A long, largely nonpolar surface with charged residues scattered along it poses a double problem: a binder must fit the greasy side chains while leaving the charges paired or in contact with water. The target here, a cyclic nucleotide-binding domain-containing protein, presents such a site across its helices and neighbouring loops and strands.

Target sequence: MTKATKLLTALPPPQRQHLMTLAREVSFPEDTRVFEAGGRADRFWVIRSGSVSLDQQVTTHQRVTVASLSAGDLLGWSWLFPPYRWDFGAEAFSPVRAYEFEAQPVLKLCEEDPALGLSLVRIVAEILAHRLEMTRGKLMEQYAIKRRGAF

The starting design, an 83-residue minibinder: DDSEEIREFIERRLRYKINIARYARREYRSLVRNGSPAWRVELYEVGYYLTIQIINLLLFQLPLLDRMDEEEERRRRRRRRRR

The predicted pose of the binder on its target:
């Protein structure tokens, strides 16, 4: 099993340093909804500590966990791709500390530094391809449990 | 029934994602034609590819729901026969 790509580690040091000038440190208490699917994707985070769960709405009242994120993981990717709406919801499953980045300053930086822009697109693509494959496995598990009547 | 509500949710998401994929493809072609910066061209190429993967993920779920419905119908038929 390959080690999951981490955004800040994967960036060349000059590009990482440039991006980090836009970072703010934030905290989320346990059980905080960080964002909802369909909402405006105007920022993202890199987790420093704690656990964040990504979920997919499957009914008006039910969500299925599709990923668990921890230290080093990118939280939020829909800010980079039109129409800039969250594809998943996110919830803090523990106290969380993270670096927060506002999307517009980062996108402006990509316009000013196209090499950074290209690096970000490629790194995010790699992270997401892996997460979507893991999501497929998790959903298969959820349907198998439901089929068995898991009680 | 939960499976019918889940199916409706998946189908709504599918329609939405198909529209996004069409948009991303059109923008990609326009950006290539216009000689746009490489990172923007690749952004839309990647966006299209990832949207297709999400569509496939959504489509993957529909046969599983059909099997659940078939199993529940068999159980209902057995219960009625025993009356």
């Amino acid at each position: 099993m390959t080690k999951a790509t981490k955004l800040l580690t994967a960036l060349p040091p000059p590009q990482r340093q440039h991006l980090m000038t836009l970072a703010r440190e934030v905290s989320f208490p346990e059980d905080t909804r960080v964002f909802e699917a369909g909402g405006r994707a105007d920022r993202f985070w890199v987790i420093r500590s704690g656990s964040v769960s990504l979920d997919q709405q499957v009914t008006t009242h039910q969500r299925v966990t599709v990923a668990s994120l921890s230290a080093g993981d990118l939280l939020g990717w829909s800010w980079l791709f039109p129409p800039y709406r969250w594809d998943f919801g996110a919830e803090a499953f523990s106290p969380v500390r993270a670096y927060e980045f506002e999307a517009q300053p980062v996108l402006k930086l990509c316009e000013e530094d196209p090499a950074l822009g290209l690096s970000l697109v490629r790194i995010v693509a790699e992270i997401l391809a892996h997460r979507l494959e893991m999501t497929r496995g998790k959903l298969m598990e959820q349907y198998a449990i439901k089929r068995r009547g898991a009680f | 029934d939960d499976s019918e509500e889940i199916r409706e949710f998946i189908e709504r998401r599918l329609r939405y994602k198909i529209n996004i994929a069409r948009y991303a493809r059109r923008e990609y072609r326009s950006l290539v034609r216009n000689g746009s910066p490489a990172w923007r061209v690749e952004l839309y190429e990647v966006g299209y590819y990832l949207t297709i993967q999400i569509i496939n993920l959504l489509l993957f779920q529909l046969p599983l729901l059909d099997r659940m419905d078939e199993e529940e119908e068999r159980r209902r038929r057995r219960r009625r026969r025993r009356r």

The binder's first helix meets the target around Val58, Pro82 and Asp87, while its second runs along the target's helices from Cys110 to Arg147. Every structure and outcome here is a computed view of the interface, with nothing measured at the bench. Each trial makes replacements in the parent sequence, meaning the best binder design so far.

## Trial 1: Position 43

Should Leu43Val be made, recognition of the target is predicted to improve. Valine keeps leucine's contacts with target Leu80 and Phe81 but lets go of Val121, while nearby binder Trp39 gains target Leu107. The shorter side chain may let the helix settle more comfortably. Val43 joins the parent sequence.

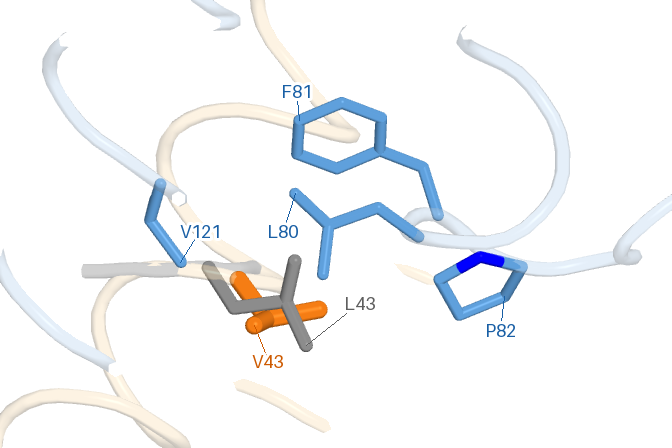
Leu43Val beside target Leu80, Phe81, Pro82 and Val121, with the old side chain gray, the new one orange and target residues blue. These views use one predicted model apiece and draw its polar contacts as dashes; the description keeps to bonds found in a majority of the models.

## Trial 2: Position 40

All told, the Arg40Lys variant is predicted to bind about as well as its parent. Both side chains form a salt bridge with target Glu111, so either positive group seems to serve. Arg40 stays.

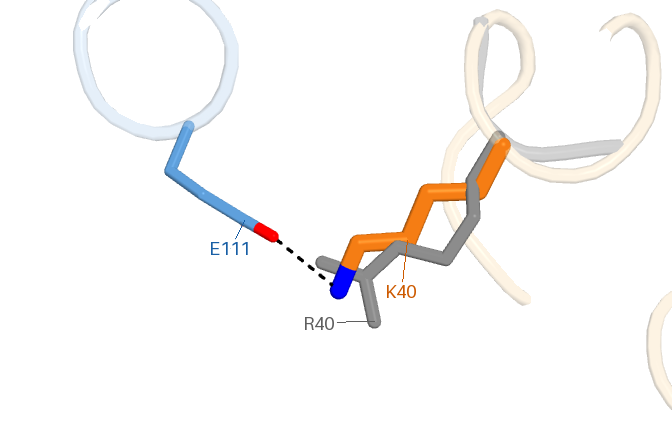
Arg40Lys with target Glu111.

## Trial 3: Positions 23, 40, 57 and 60

In the event of Tyr23Leu, Arg40Lys, Leu57Ala and Phe60Leu, predicted affinity decreases. Lys40 keeps the salt bridge, but position 23 loses target Pro82, position 60 loses target Arg136 and Met140, and Ala57 retains target Arg136 without Thr135 or Leu139. Smaller side chains probably bury less surface, though no single replacement can be blamed. None is kept.

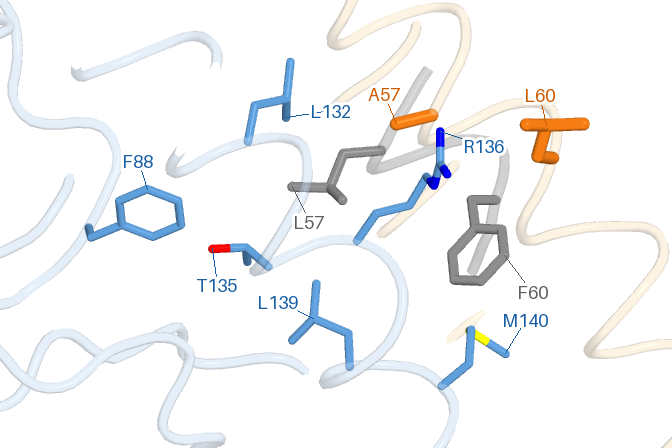
Leu57Ala and Phe60Leu near target Thr135, Arg136, Leu139 and Met140.

## Trial 4: Positions 6, 14, 64 and 71

The combination of Ile6Val, Leu14Ile, Leu64Tyr and Glu71Asp is modelled as binding-neutral. Val6 still meets target Val58 and Thr59, and position 14 stays off the interface. Tyr64 touches target Met140 as well as Tyr143, while Asp71 gives up a salt bridge to target Arg147. These effects may cancel or simply be small. The parent sequence stands.

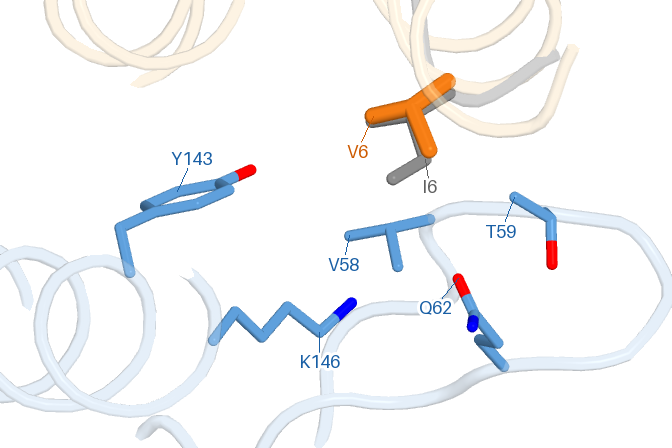
Ile6Val near target Val58 and Thr59.

## Trial 5: Positions 5, 13, 42 and 46

If the binder undergoes Glu5Gln, Arg13Phe, Glu42Asp and Val46Ile, its complex is expected to form far less readily. In the parent, Glu5 and Arg13 hydrogen-bond to target Thr60 and Gln57 respectively, Glu42 pairs with target Arg122, and Val46 nestles among target Phe81, Val121 and Ala125. The variant cannot be placed reliably on the target, so the cause is unclear. It is dropped.

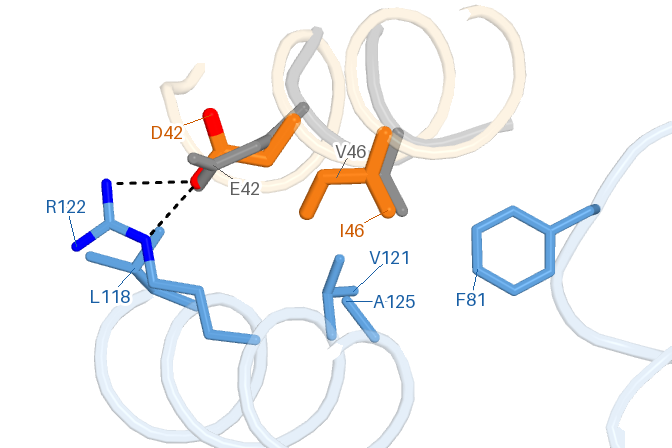
Glu42Asp and Val46Ile with target Phe81, Val121, Arg122 and Ala125.

## Trial 6: Positions 5, 16, 43 and 53

Should Glu5Asn, Tyr16Asn, Val43Asp and Gln53Glu be made, predicted recognition deteriorates. Asn5 loses the hydrogen bonds to target Thr60, and Asp43 sets a charge against nonpolar target Phe81 and Val121, where shedding water is costly. Either could matter, whereas positions 16 and 53 have little contact to lose. The parent sequence is unchanged.

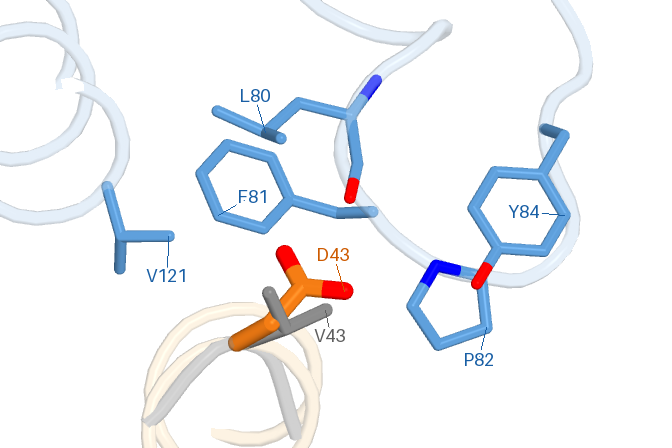
Val43Asp among target Leu80, Phe81 and Val121.

## Trial 7: Position 56

All told, the Asn56Asp variant shows no real difference in computed binding. A glancing contact with target Arg136 becomes a salt bridge, while binder Leu57 trades target Leu139 for Leu132. The new charge pair may only repay the cost of displacing water. It is not adopted here.

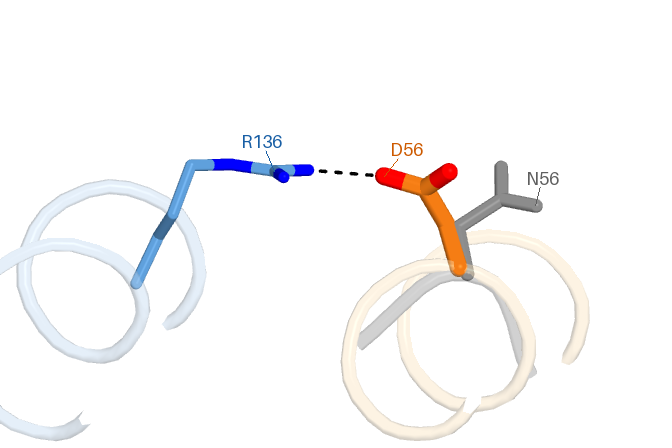
Asn56Asp with target Arg136.

## Trial 8: Position 16

In the event of Tyr16Phe, affinity is expected to stay put. Tyrosine grazes target Pro83 and Arg85, while phenylalanine, lacking the hydroxyl, rests more fully on Pro83. The hydroxyl appears dispensable, but the parent sequence keeps Tyr16.

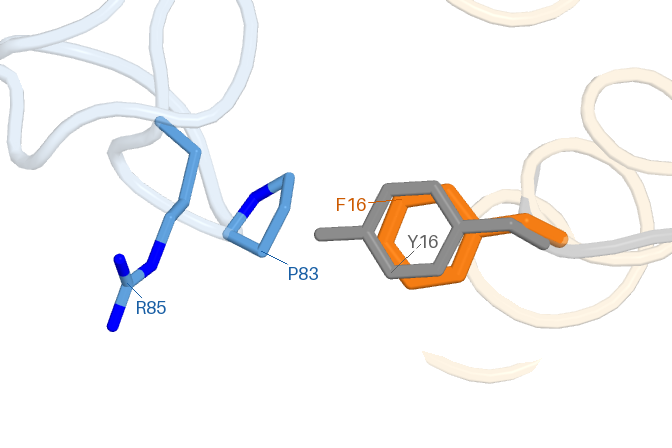
Tyr16Phe beside target Pro83 and Arg85.

## Trial 9: Position 42

Glu42Ala is predicted to be binding-neutral. Alanine keeps target Val121 but loses Leu118 and the salt bridge with Arg122, which suggests that a well-connected residue can contribute little overall. Glu42 remains.

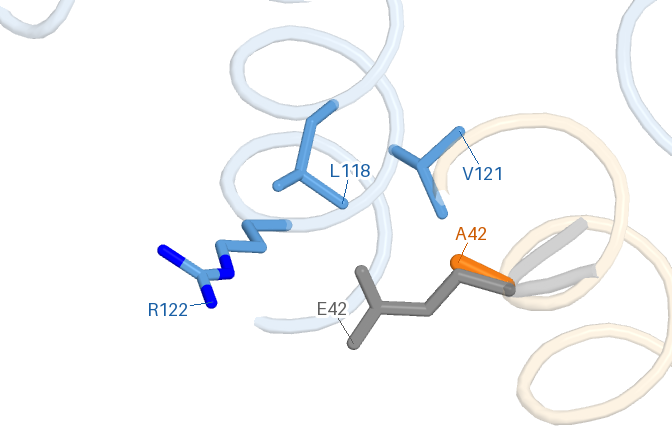
Glu42Ala with target Leu118, Val121 and Arg122.

## Trial 10: Positions 6, 47, 56 and 67

If the binder undergoes Ile6Thr, Gly47Gln, Asn56Asp and Arg67Phe, its complex is expected to form more readily. Where glycine hardly reaches the target, Gln47 lies against Phe81 and hydrogen-bonds to the backbone of target Pro82. Phe67 removes a positive charge close to target Arg147 and leans on that residue and target Lys146. Asp56 pairs with target Arg136, and Thr6 keeps target Val58 but loses Thr59.

Filling a gap and relieving repulsion are plausible causes, since Asn56Asp alone changes little, but neither is tested separately. All four replacements enter the parent sequence.

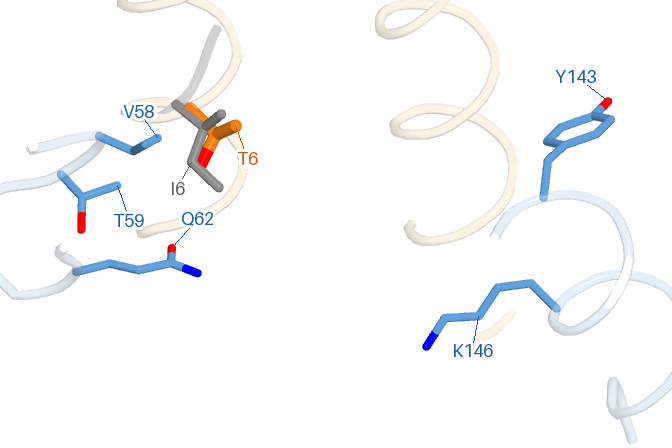
Ile6Thr near target Val58 and Thr59.

## Trial 11: Position 50

Should Leu50Arg be made, recognition is predicted to deteriorate. Leucine sits against target Leu128 and Ala129, whereas arginine meets target Leu128 and Trp77 without finding a salt bridge. An unpaired charge probably suits this nonpolar patch poorly. Leu50 stays.

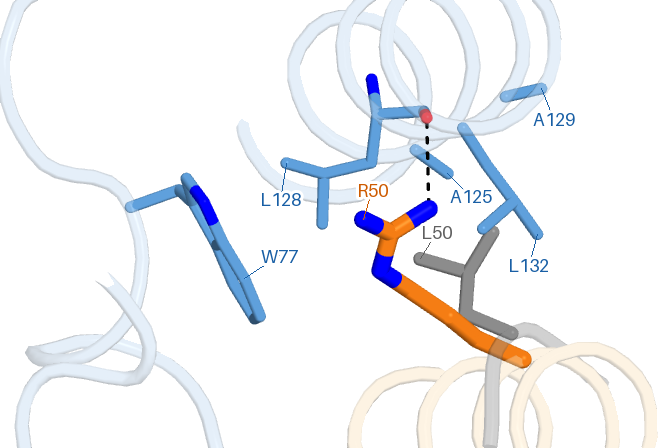
Leu50Arg among target Trp77, Leu128 and Ala129.

## Trial 12: Positions 5, 9, 40 and 42

All told, the variant with Glu5Leu, Phe9Val, Arg40Asn and Glu42Phe is predicted to bind much more weakly. Leu5 and Val9 only brush target Thr59 and Val58, and Asn40 loses the salt bridge to target Glu111. Phe42 keeps its neighbours but cannot form a salt bridge with target Arg122, a loss tolerated with alanine. Loosening both helices at once may explain the drop. Nothing is carried forward.

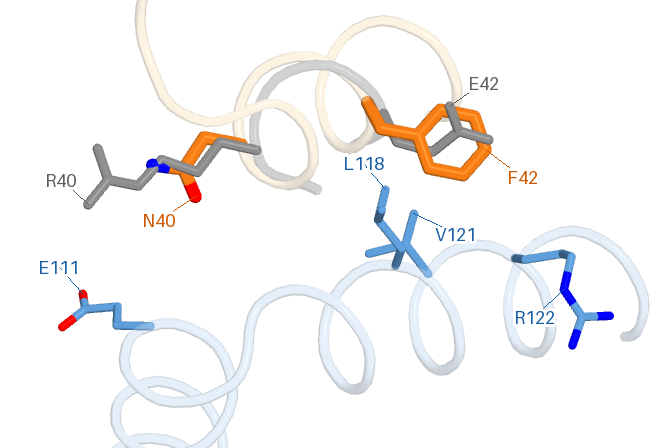
Glu42Phe and Arg40Asn with target Glu111, Leu118, Val121 and Arg122.

## Trial 13: Positions 5, 50, 56 and 64

In the event of Glu5Asn, Leu50Arg, Asp56Asn and Leu64Ile, computed affinity decreases. Asn5 slips off target Thr59, Arg50 loses target Ala129, and Asn56 releases target Arg136, while Ile64 retains target Tyr143. Arg50, unfavourable by itself, is a likely contributor. The parent sequence stands.

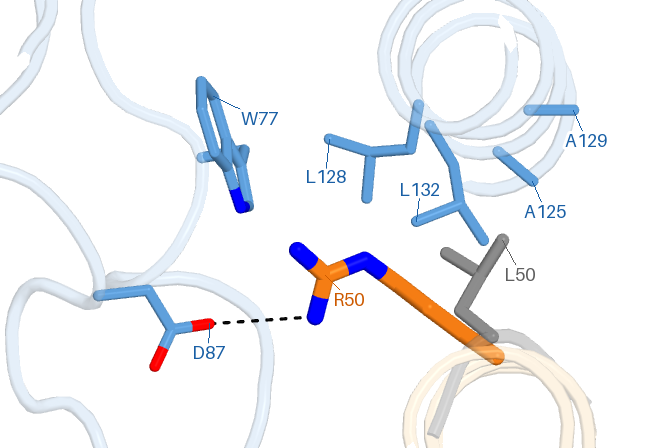
Leu50Arg near target Trp77, Asp87, Leu128 and Ala129.

## Trial 14: Positions 5, 44, 47 and 57

Together, Glu5Leu, Tyr44His, Gln47Arg and Leu57Ile are a predicted loss for binding. His44 still meets target Pro82, and Arg47 keeps glutamine's contacts while adding a salt bridge to target Asp87. However, Leu5 leaves target Thr59, and Ile57 holds target Thr135 without Arg136 or Leu139. Isoleucine branches closer to the backbone than leucine and may fit less well. The set is discarded.

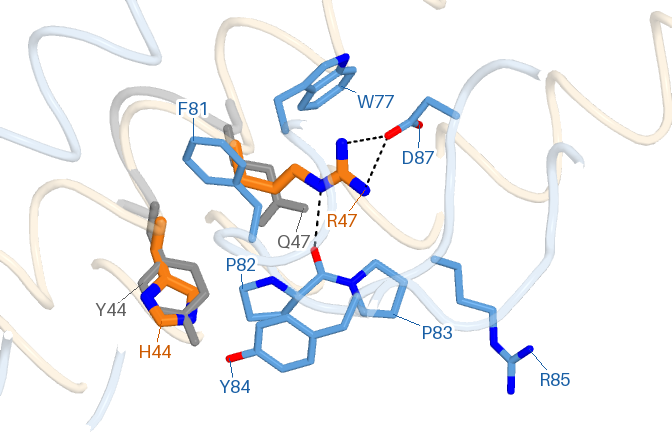
Gln47Arg and Tyr44His near target Phe81, Pro82 and Asp87.

## Trial 15: Positions 2, 5, 42 and 57

If the binder undergoes Asp2Leu, Glu5Leu, Glu42Tyr and Leu57Trp, its complex is expected to form far less readily. Position 2 stays peripheral, Leu5 only skims target Thr59, and Tyr42 forfeits the salt bridge to target Arg122. Trp57 exchanges target Thr135 for Met140, and binder Phe60 loses target Leu139 and Tyr143. The bulky indole may crowd its neighbour. The parent sequence is retained.

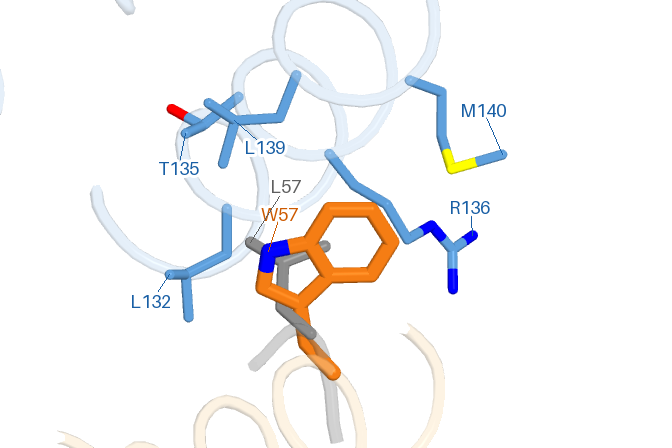
Leu57Trp among target Thr135, Arg136, Leu139 and Met140.

## Trial 16: Position 57

Should Leu57Phe be made, predicted recognition deteriorates. Phenylalanine touches target Thr135, Arg136 and Leu139 just as leucine does, but binder Phe60 again loses target Leu139 and Tyr143. The cost of a larger ring thus seems to appear one helical turn away. Leu57 stays.

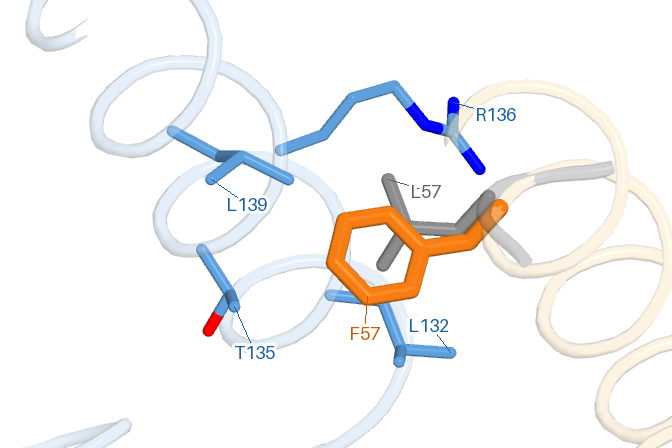
Leu57Phe among target Leu132, Thr135, Arg136 and Leu139.

## The resulting design

The best design overall comes from trial 10. It carries Ile6Thr, Leu43Val, Gly47Gln, Asn56Asp and Arg67Phe, has a confidently modelled interface, and is predicted to bind better than the start.

Final sequence: DDSEETREFIERRLRYKINIARYARREYRSLVRNGSPAWRVEVYEVQYYLTIQIIDLLLFQLPLLDFMDEEEERRRRRRRRRR

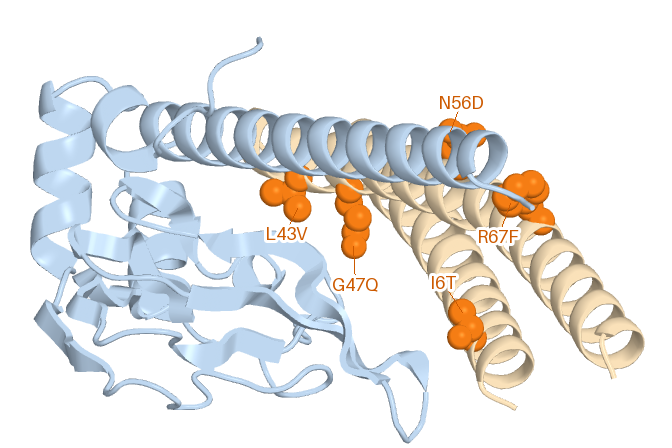
The final complex, with the target pale blue, the binder pale orange and the side chains that differ from the start as orange spheres.

The predictions favor a closely fitted nonpolar stripe on the binder's second helix. Trp39 lies by target Leu107 and Leu118, Val43 and Val46 by target Phe81 and Val121, Leu50 by target Leu128, and Leu57 and Phe60 by target Leu139. The clearest evidence supports valine over leucine at 43, leucine over arginine at 50, and leucine over phenylalanine at 57.

Around that stripe, they favor a hydrogen-bonding glutamine at 47 and an uncharged ring at 67, though only as a group with Thr6 and Asp56. Either arginine or lysine serves at 40, and the salt bridges from 42 and 56 seem individually optional. On the binder's first helix, Glu5 and Phe9 are prudent to keep against the target's Val58 and Thr59 region: every variant replacing either fares worse, although always alongside other replacements. Above all, the predictions argue against putting a charge into the nonpolar stripe, changing the shape of Leu57, or giving up several contacts at once.